Designing a minibinder for a nuclear transport factor 2 family protein

The target is a nuclear transport factor 2 family protein from Flavobacteriaceae.

Target sequence: MKLIVCSLLFFLSLNVFAQNRSTLEVYRHHEEALLNKNKAEIMKDYDENSIIVTPDGKVNKGLEEISKTFDYAFAEFFPENIEMHKLQEVIEEGIVFLVYKVSDGTTGKEVTPFAVDTFVIEDGKIKYQTIASQMPPEN

Starting binder sequence: SEFEEAFKEIKEEFEKLKKSDNTDENFIKALYLVDQFIILWQINGGDEEEFEEILDLAIKVLRR

Predicted structure:
């Protein structure tokens, strides 16, 4: 009887200690949400202190401004069928560096030939994210 | 040579950021430098050791 109670208390203690998602859990959830164009799930990875710097250099702070960046990205840049190809992926405690390209999964046409996302993840949220893109030279 | 000069400038900026206050502005500057280095590194066909060196510097700044 007492061993069973001690096991339950230990389990409850571990659950309280591990309430925040890890760096990897946030990053993978964000990736899945983005690939599915699920804005509601995307926005769960941010809070009012979160900052995204978009490729134009604009600083977007908080849920309202960040929500607008995804509305714009889905309207203007992302294809209906997103196909992402990772070139480099470095996951450290609280920090992710992602180098990637995007294709239209239906046509095979290259949409983003080279991009870099850097994430700072704290307390189960993306605190800072920068997004940079460099187009290859034409011709 | 152009790449070597740009790379040197990026490293100098990281060293300045290591001594700076932990503000949103300084974290954003550090992330911007990481992005610019990775872009420059990719264009010039940089090697894995250079990539790791800059990431190590960036991590030291971001974890201050």
């Amino acid at each position: 009887m007492k061993l069973i109670v001690c096991s339950l208390l230990f389990f409850l203690s571990l659950n309280v200690f591990a309430q925040n998602r890890s760096t990897l859990e946030v990053y993978r959830h964000h990736e899945e949400a983005l690939l599915n164009k699920n804005k509601a799930e995307i926005m769960k990875d941010y809070d009012e202190n979160s900052i995204i710097v978009t490729p134009d250099g604009k600083v977007n702070k908080g849920l309202e401004e960040i929500s607008k960046t995804f509305d714009y990205a889905f309207a203007e840049f992302f294809p209906e069928n997103i196909e992402m190809h990772k070139l480099q992926e470095v996951i450290e405690e609280g920090i992710v560096f992602l180098v990637y390209k995007v294709s239209d999964g239906t046509t095979g046409k290259e949409v983003t030939p080279f991009a870099v996302d850097t994430f700072v993840i704290e307390d189960g949220k993306i605190k800072y994210q920068t997004i940079a893109s460099q187009m290859p030279p034409e011709n | 040579s152009e790449f070597e000069e740009a790379f040197k400038e990026i490293k100098e900026e990281f060293e300045k950021l290591k001594k700076s206050d932990n503000t949103d502005e300084n974290f954003i500057k550090a992330l911007y430098l990481v992005d610019q280095f990775i872009i420059l590194w990719q264009i010039n066909g940089g090697d894995e050791e250079e990539f790791e060196e800059i990431l190590d510097l960036a991590i030291k700044v971001l974890r201050r």

Every structure and binding outcome here is a prediction from modelling, not a measurement.

Q: Should the binder mutant I28E be considered a downgrade from the reference, the best design so far?

A: Yes, a large predicted downgrade, so the starting design remains the reference. I28, in the binder's second helix, rests against target I51 and V53, whereas the mutant has no reliable bound position. Burying a charge against these hydrophobic side chains is probably too costly.

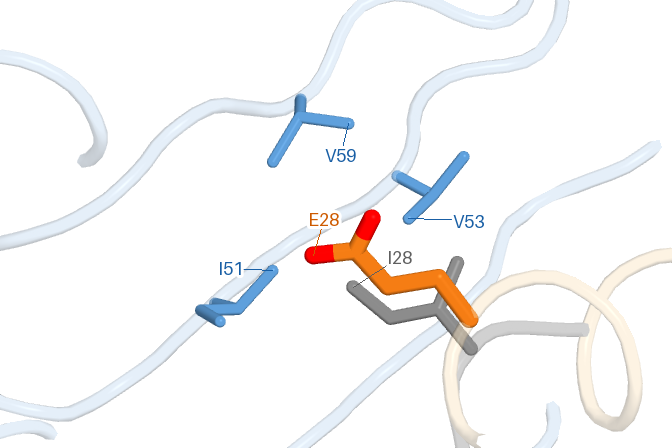
I28E near target I51, V53 and V59, with the old side chain gray, the new one orange and target residues blue. In every panel, a dashed line is a polar contact in that particular model; the description keeps to bonds found in a majority of the models.

Q: Only changes that improve binding fit the budget. Does L55V qualify?

A: It qualifies; predicted binding rises, and this becomes the reference. In the third helix, valine touches target V90 and F97 just as leucine does, while binder I38 loses target V99. The smaller side chain may fit more comfortably, but the contacts don't explain the gain.

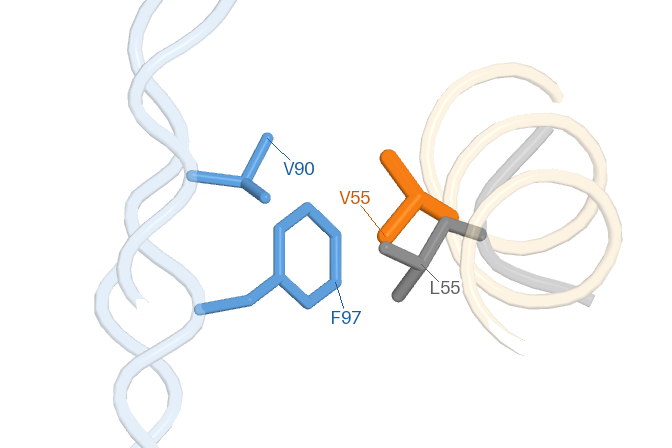
L55V beside target V90 and F97.

Q: Claim: K18Y+Y32Q binds better than the reference. Agree or disagree?

A: Agree, it is predicted to bind better, and both changes are kept. Position 18, in the first helix, stays off the interface. Q32, in the second, reaches target V53, where tyrosine has no lasting contact. Binder F27 gains target V120, although binder D24 loses some packing and its salt bridge to target K61. Neither change can be credited alone.

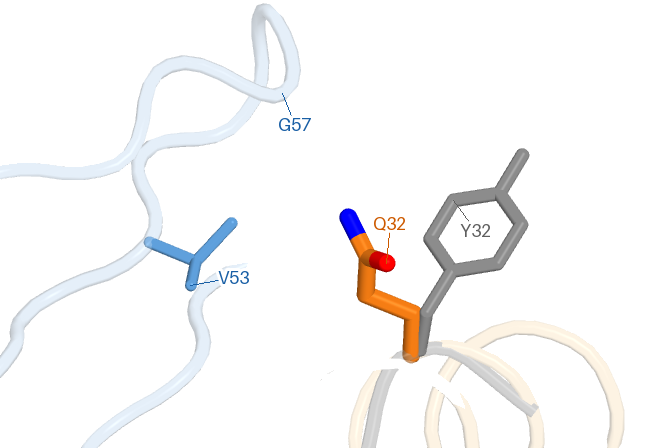
Y32Q with target V53 and G57.

Q: Is D24G+L31M worth pursuing for binding?

A: No, it is modelled to bind worse. Both positions lie in the second helix. Glycine gives up D24's hydrogen bond to target Y128 and may also loosen the helix. Methionine keeps leucine's target partners, T118, V120, Y128 and T130, and adds Q129. Either change could be responsible.

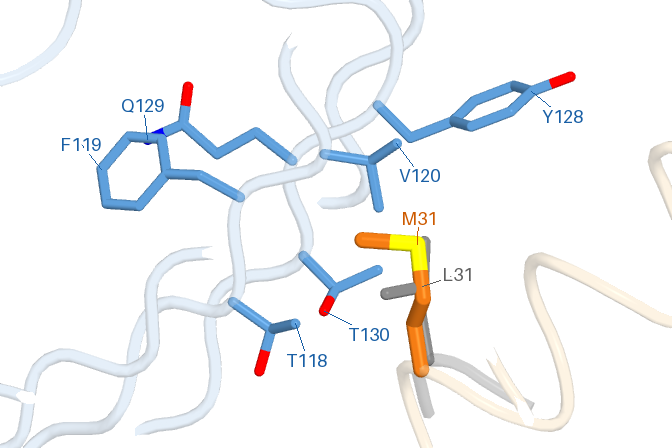
L31M among target T118, V120, Y128, Q129 and T130.

Q: Does E12K give better affinity than the reference has?

A: No, predicted affinity is about equal, so the reference stands. Neither side chain at this first-helix position keeps in touch with the target, which likely explains why reversing the charge matters so little.

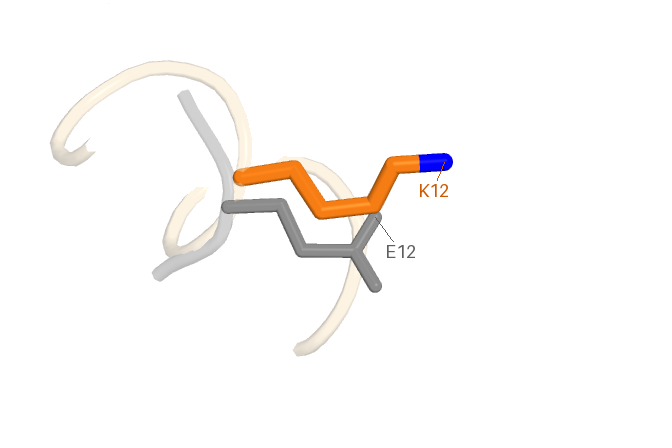
E12K, with no target residue near enough to draw.

Q: Does F27I+D35S+Q42L raise, lower or preserve binding?

A: It raises predicted binding, and all three second-helix changes enter the reference. I27 keeps target Y128 but lets go of V120. S35 trades aspartate's hydrogen bonds to target T118 and T130, and its contact with A132, for contact with V116. L42, like glutamine, lies against target F114. Removing a partly buried charge and offering the aromatic ring a hydrophobic neighbor may both help, though the effects can't be separated.

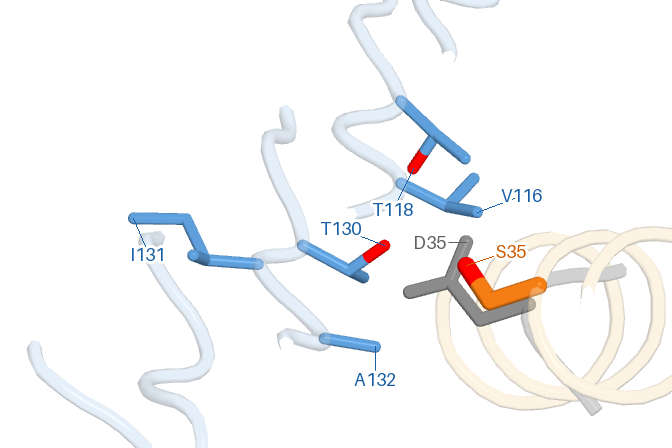
D35S near target V116, T118, T130 and A132.

Q: Would L31Q+Q36K+R63S count as a downgrade?

A: Yes, a steep one in the prediction. Q31 forms hydrogen bonds with target T118, Y128 and T130 but loses leucine's contact with V120. Position 36 has no stable target partner either way. At the end of the third helix, R63 bonds to the backbone of target E93 and leans on E93 and I95, while serine only grazes I95. The new hydrogen bonds apparently cannot offset the losses.

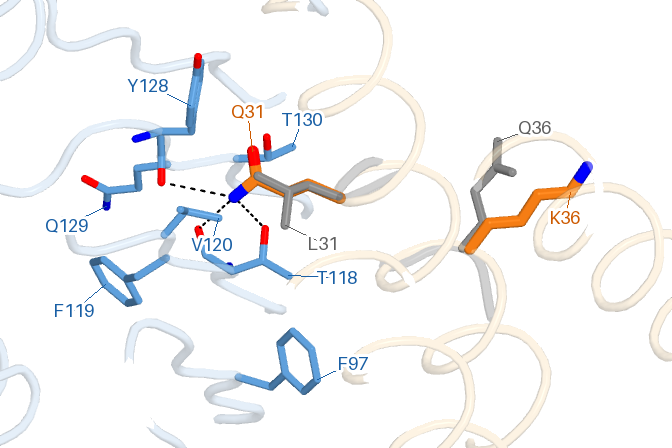
L31Q and Q36K, with target residues including T118, V120, Y128 and T130.

Q: On a budget reserved for improvements, does L31K+S35A+I59Y qualify?

A: It doesn't; predicted binding falls sharply, with no trustworthy placement on the target. Lysine brings a charge to leucine's site by target V120 and Y128, alanine removes a hydroxyl by V116, and tyrosine adds third-helix bulk by I95. The buried charge is a plausible culprit, but it is not tested alone.

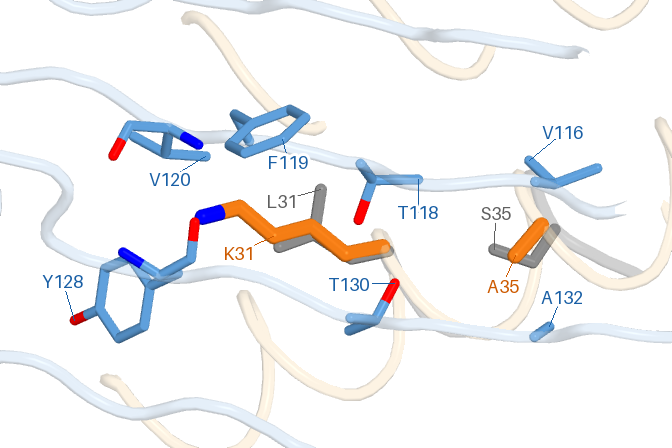
L31K and S35A laid onto the reference's pose, near target V116, T118, V120, Y128 and T130.

Q: Claim: L31V+I39V+L42Q is a better binder. Agree or disagree?

A: Disagree; it is predicted to bind far worse. V31 retains target T118 and T130 but no longer reaches V120 or Y128. Further along the second helix, V39 keeps target F114 but loses M135, and Q42 returns a polar group to F114. Thinner hydrophobic packing across these positions probably accounts for the drop.

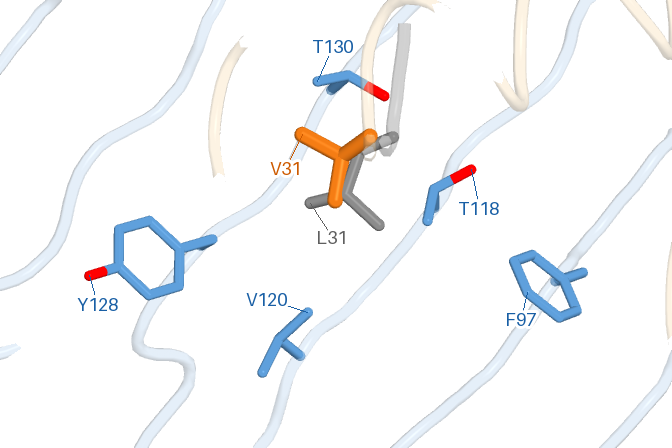
L31V with target F97, T118, V120, Y128 and T130.

Q: Is L31Q on its own worth pursuing?

A: No, computed binding is weaker. Glutamine again bonds to the backbone of target T118 and Y128 and loses V120. These bonds likely fail to repay the cost of taking an amide out of water. The drop is smaller than with L31Q+Q36K+R63S, suggesting that one or both of the other changes add harm there.

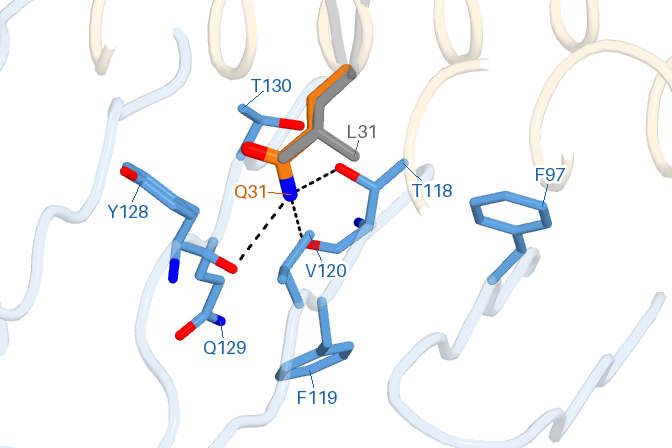
L31Q among target T118, V120, Y128 and T130.

Q: Does L31F+I38E improve affinity over the reference?

A: No, predicted affinity is far poorer, and the model finds no dependable complex. Phenylalanine enlarges the side chain facing target T118, V120, Y128 and T130. Glutamate replaces a second-helix isoleucine that sits on target V99 and V116. A charge against two valines looks unfavorable, though this pair cannot assign the blame.

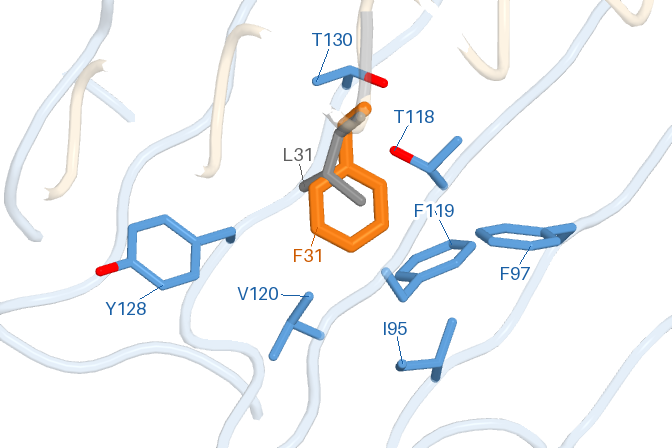
L31F laid onto the reference's pose, near target I95, F97, T118, V120, Y128 and T130.

Q: Is binding raised, lowered or preserved by R63V?

A: It is predicted to be preserved, and the reference keeps R63. Valine loses the hydrogen bond to the backbone of target E93 but still presses against E93 and I95. That bond therefore seems dispensable.

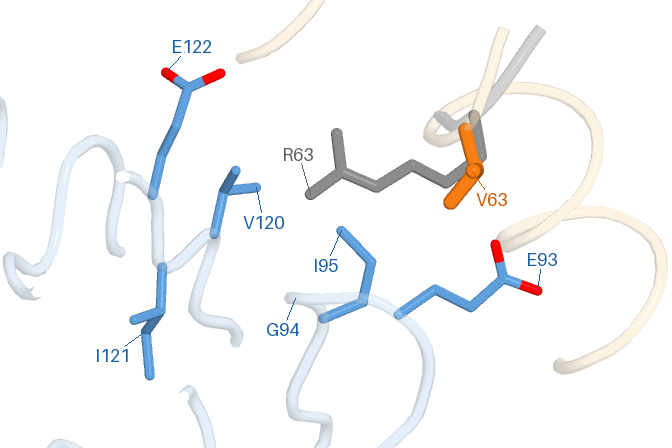
R63V beside target E93, G94 and I95.

Q: Should E15R+E48Q be considered a downgrade?

A: No, a predicted upgrade, and it becomes the reference. Position 15, in the first helix, has no persistent target contact before or after. In the third helix, E48 only brushes target Q88, whereas Q48 forms a hydrogen bond with it, as an amide can by donating or accepting. That bond may help, as may the binder's less negative overall charge.

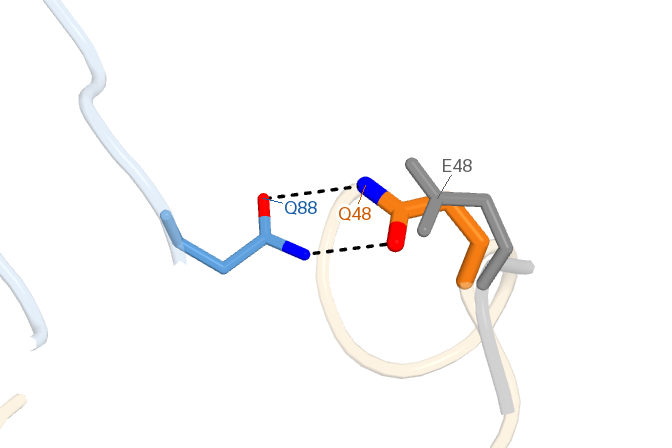
E48Q next to target Q88.

Q: If only improvements are affordable, does D24N+F51M+A58K qualify?

A: It doesn't; modelled binding drops greatly, and no convincing bound arrangement emerges. Asparagine lacks the charge that D24 pairs with target K61 in this reference. In the third helix, methionine replaces a ring lying on target Q88 and V90, and lysine puts a long, charged side chain where alanine meets target F97. Any of these could contribute.

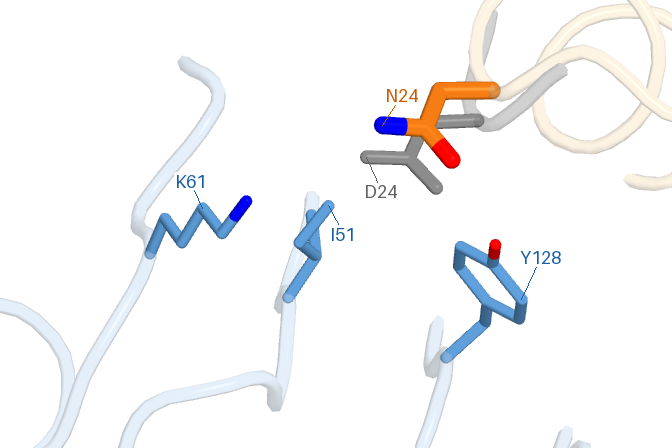
D24N laid onto the reference's pose, near target I51, K61 and Y128.

Q: Claim: F51I+I59K outperforms the reference. Agree or disagree?

A: Disagree; predicted binding is much weaker. Binder I51 keeps target Q88 but loses V90, and binder W41 and Q48 both lose their hold on Q88. K59 gains a salt bridge to target E92 while giving up isoleucine's contact with I95. The bridge seemingly cannot make up for the loosened contacts.

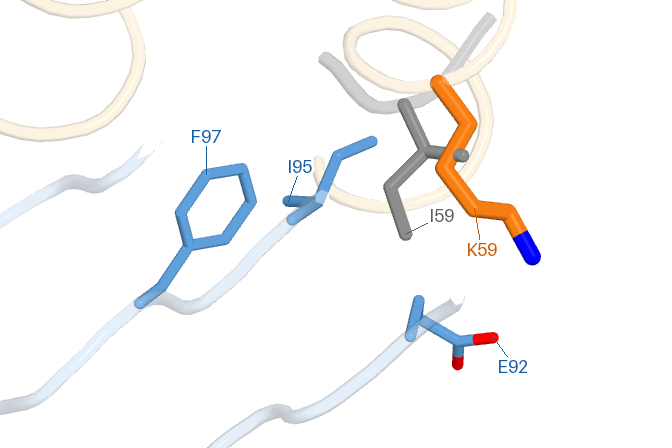
I59K with target E92, I95 and F97.

Q: Is R63Y worth taking further for binding?

A: No, it is expected to bind worse. Tyrosine spreads over target E93, G94 and I95, moving the backbone hydrogen bond from E93 to G94, while binder I59 loses target I95. The bulky ring may disturb the neighboring packing.

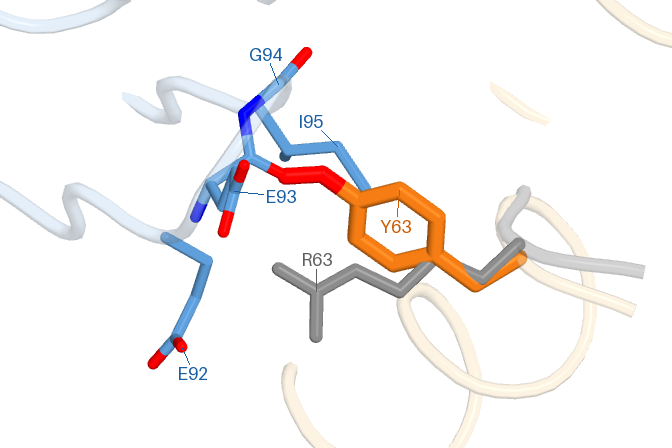
R63Y beside target E92, E93, G94 and I95.

Q: Does L31F+I59K offer better affinity than the reference?

A: No, computed affinity is about equal, so neither change is kept. F31 holds target T118 and V120, bonds to T130 through the backbone, and exchanges Y128 for I95 and F97. K59 forms its salt bridge with target E92, this time also lying along I95 and F97. Both changes are thus tolerated together, which casts suspicion on I38E and F51I in the earlier pairs without proving either responsible.

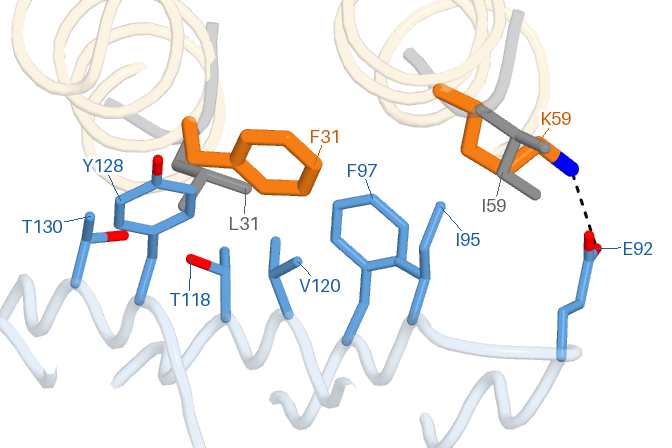
L31F and I59K with target E92, I95, F97, T118, V120, Y128 and T130.

The best design overall carries E15R+K18Y+F27I+Y32Q+D35S+Q42L+E48Q+L55V. It has a confidently modelled interface and is predicted to bind far better than the starting design.

Final binder sequence: SEFEEAFKEIKEEFRKLYKSDNTDENIIKALQLVSQFIILWLINGGDQEEFEEIVDLAIKVLRR

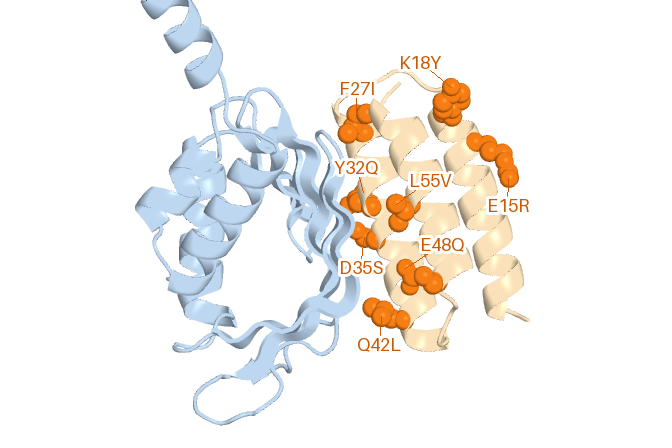
The final complex, with the target pale blue, the binder pale orange and the changed side chains as orange spheres.

The predictions favor two helices laying mostly hydrophobic side chains across the target's strands. On the binder's second helix, they favor I28 against target I51 and V53, I38 against V99 and V116, and a sizeable nonpolar residue at 31 against T118 and V120. Leucine serves well at 31, and phenylalanine is tolerated alongside K59. Binder D24 pairs with target K61 and Y128, while I27, S35 and L42 are favored as a group.

On the third helix, the favored design sets Q48 and F51 by target Q88, compact V55 and A58 against F97, and I59 and L62 against I95. Position 63 accepts arginine or valine but fares worse with tyrosine. The first-helix positions tested make no lasting target contact.

The predictions argue against charge at 28 and glutamine at 31 and, less directly, against charge at 31, 38 or 58 and replacing D24 or F51. Above all, they discourage giving up hydrophobic packing merely to add a hydrogen bond or salt bridge.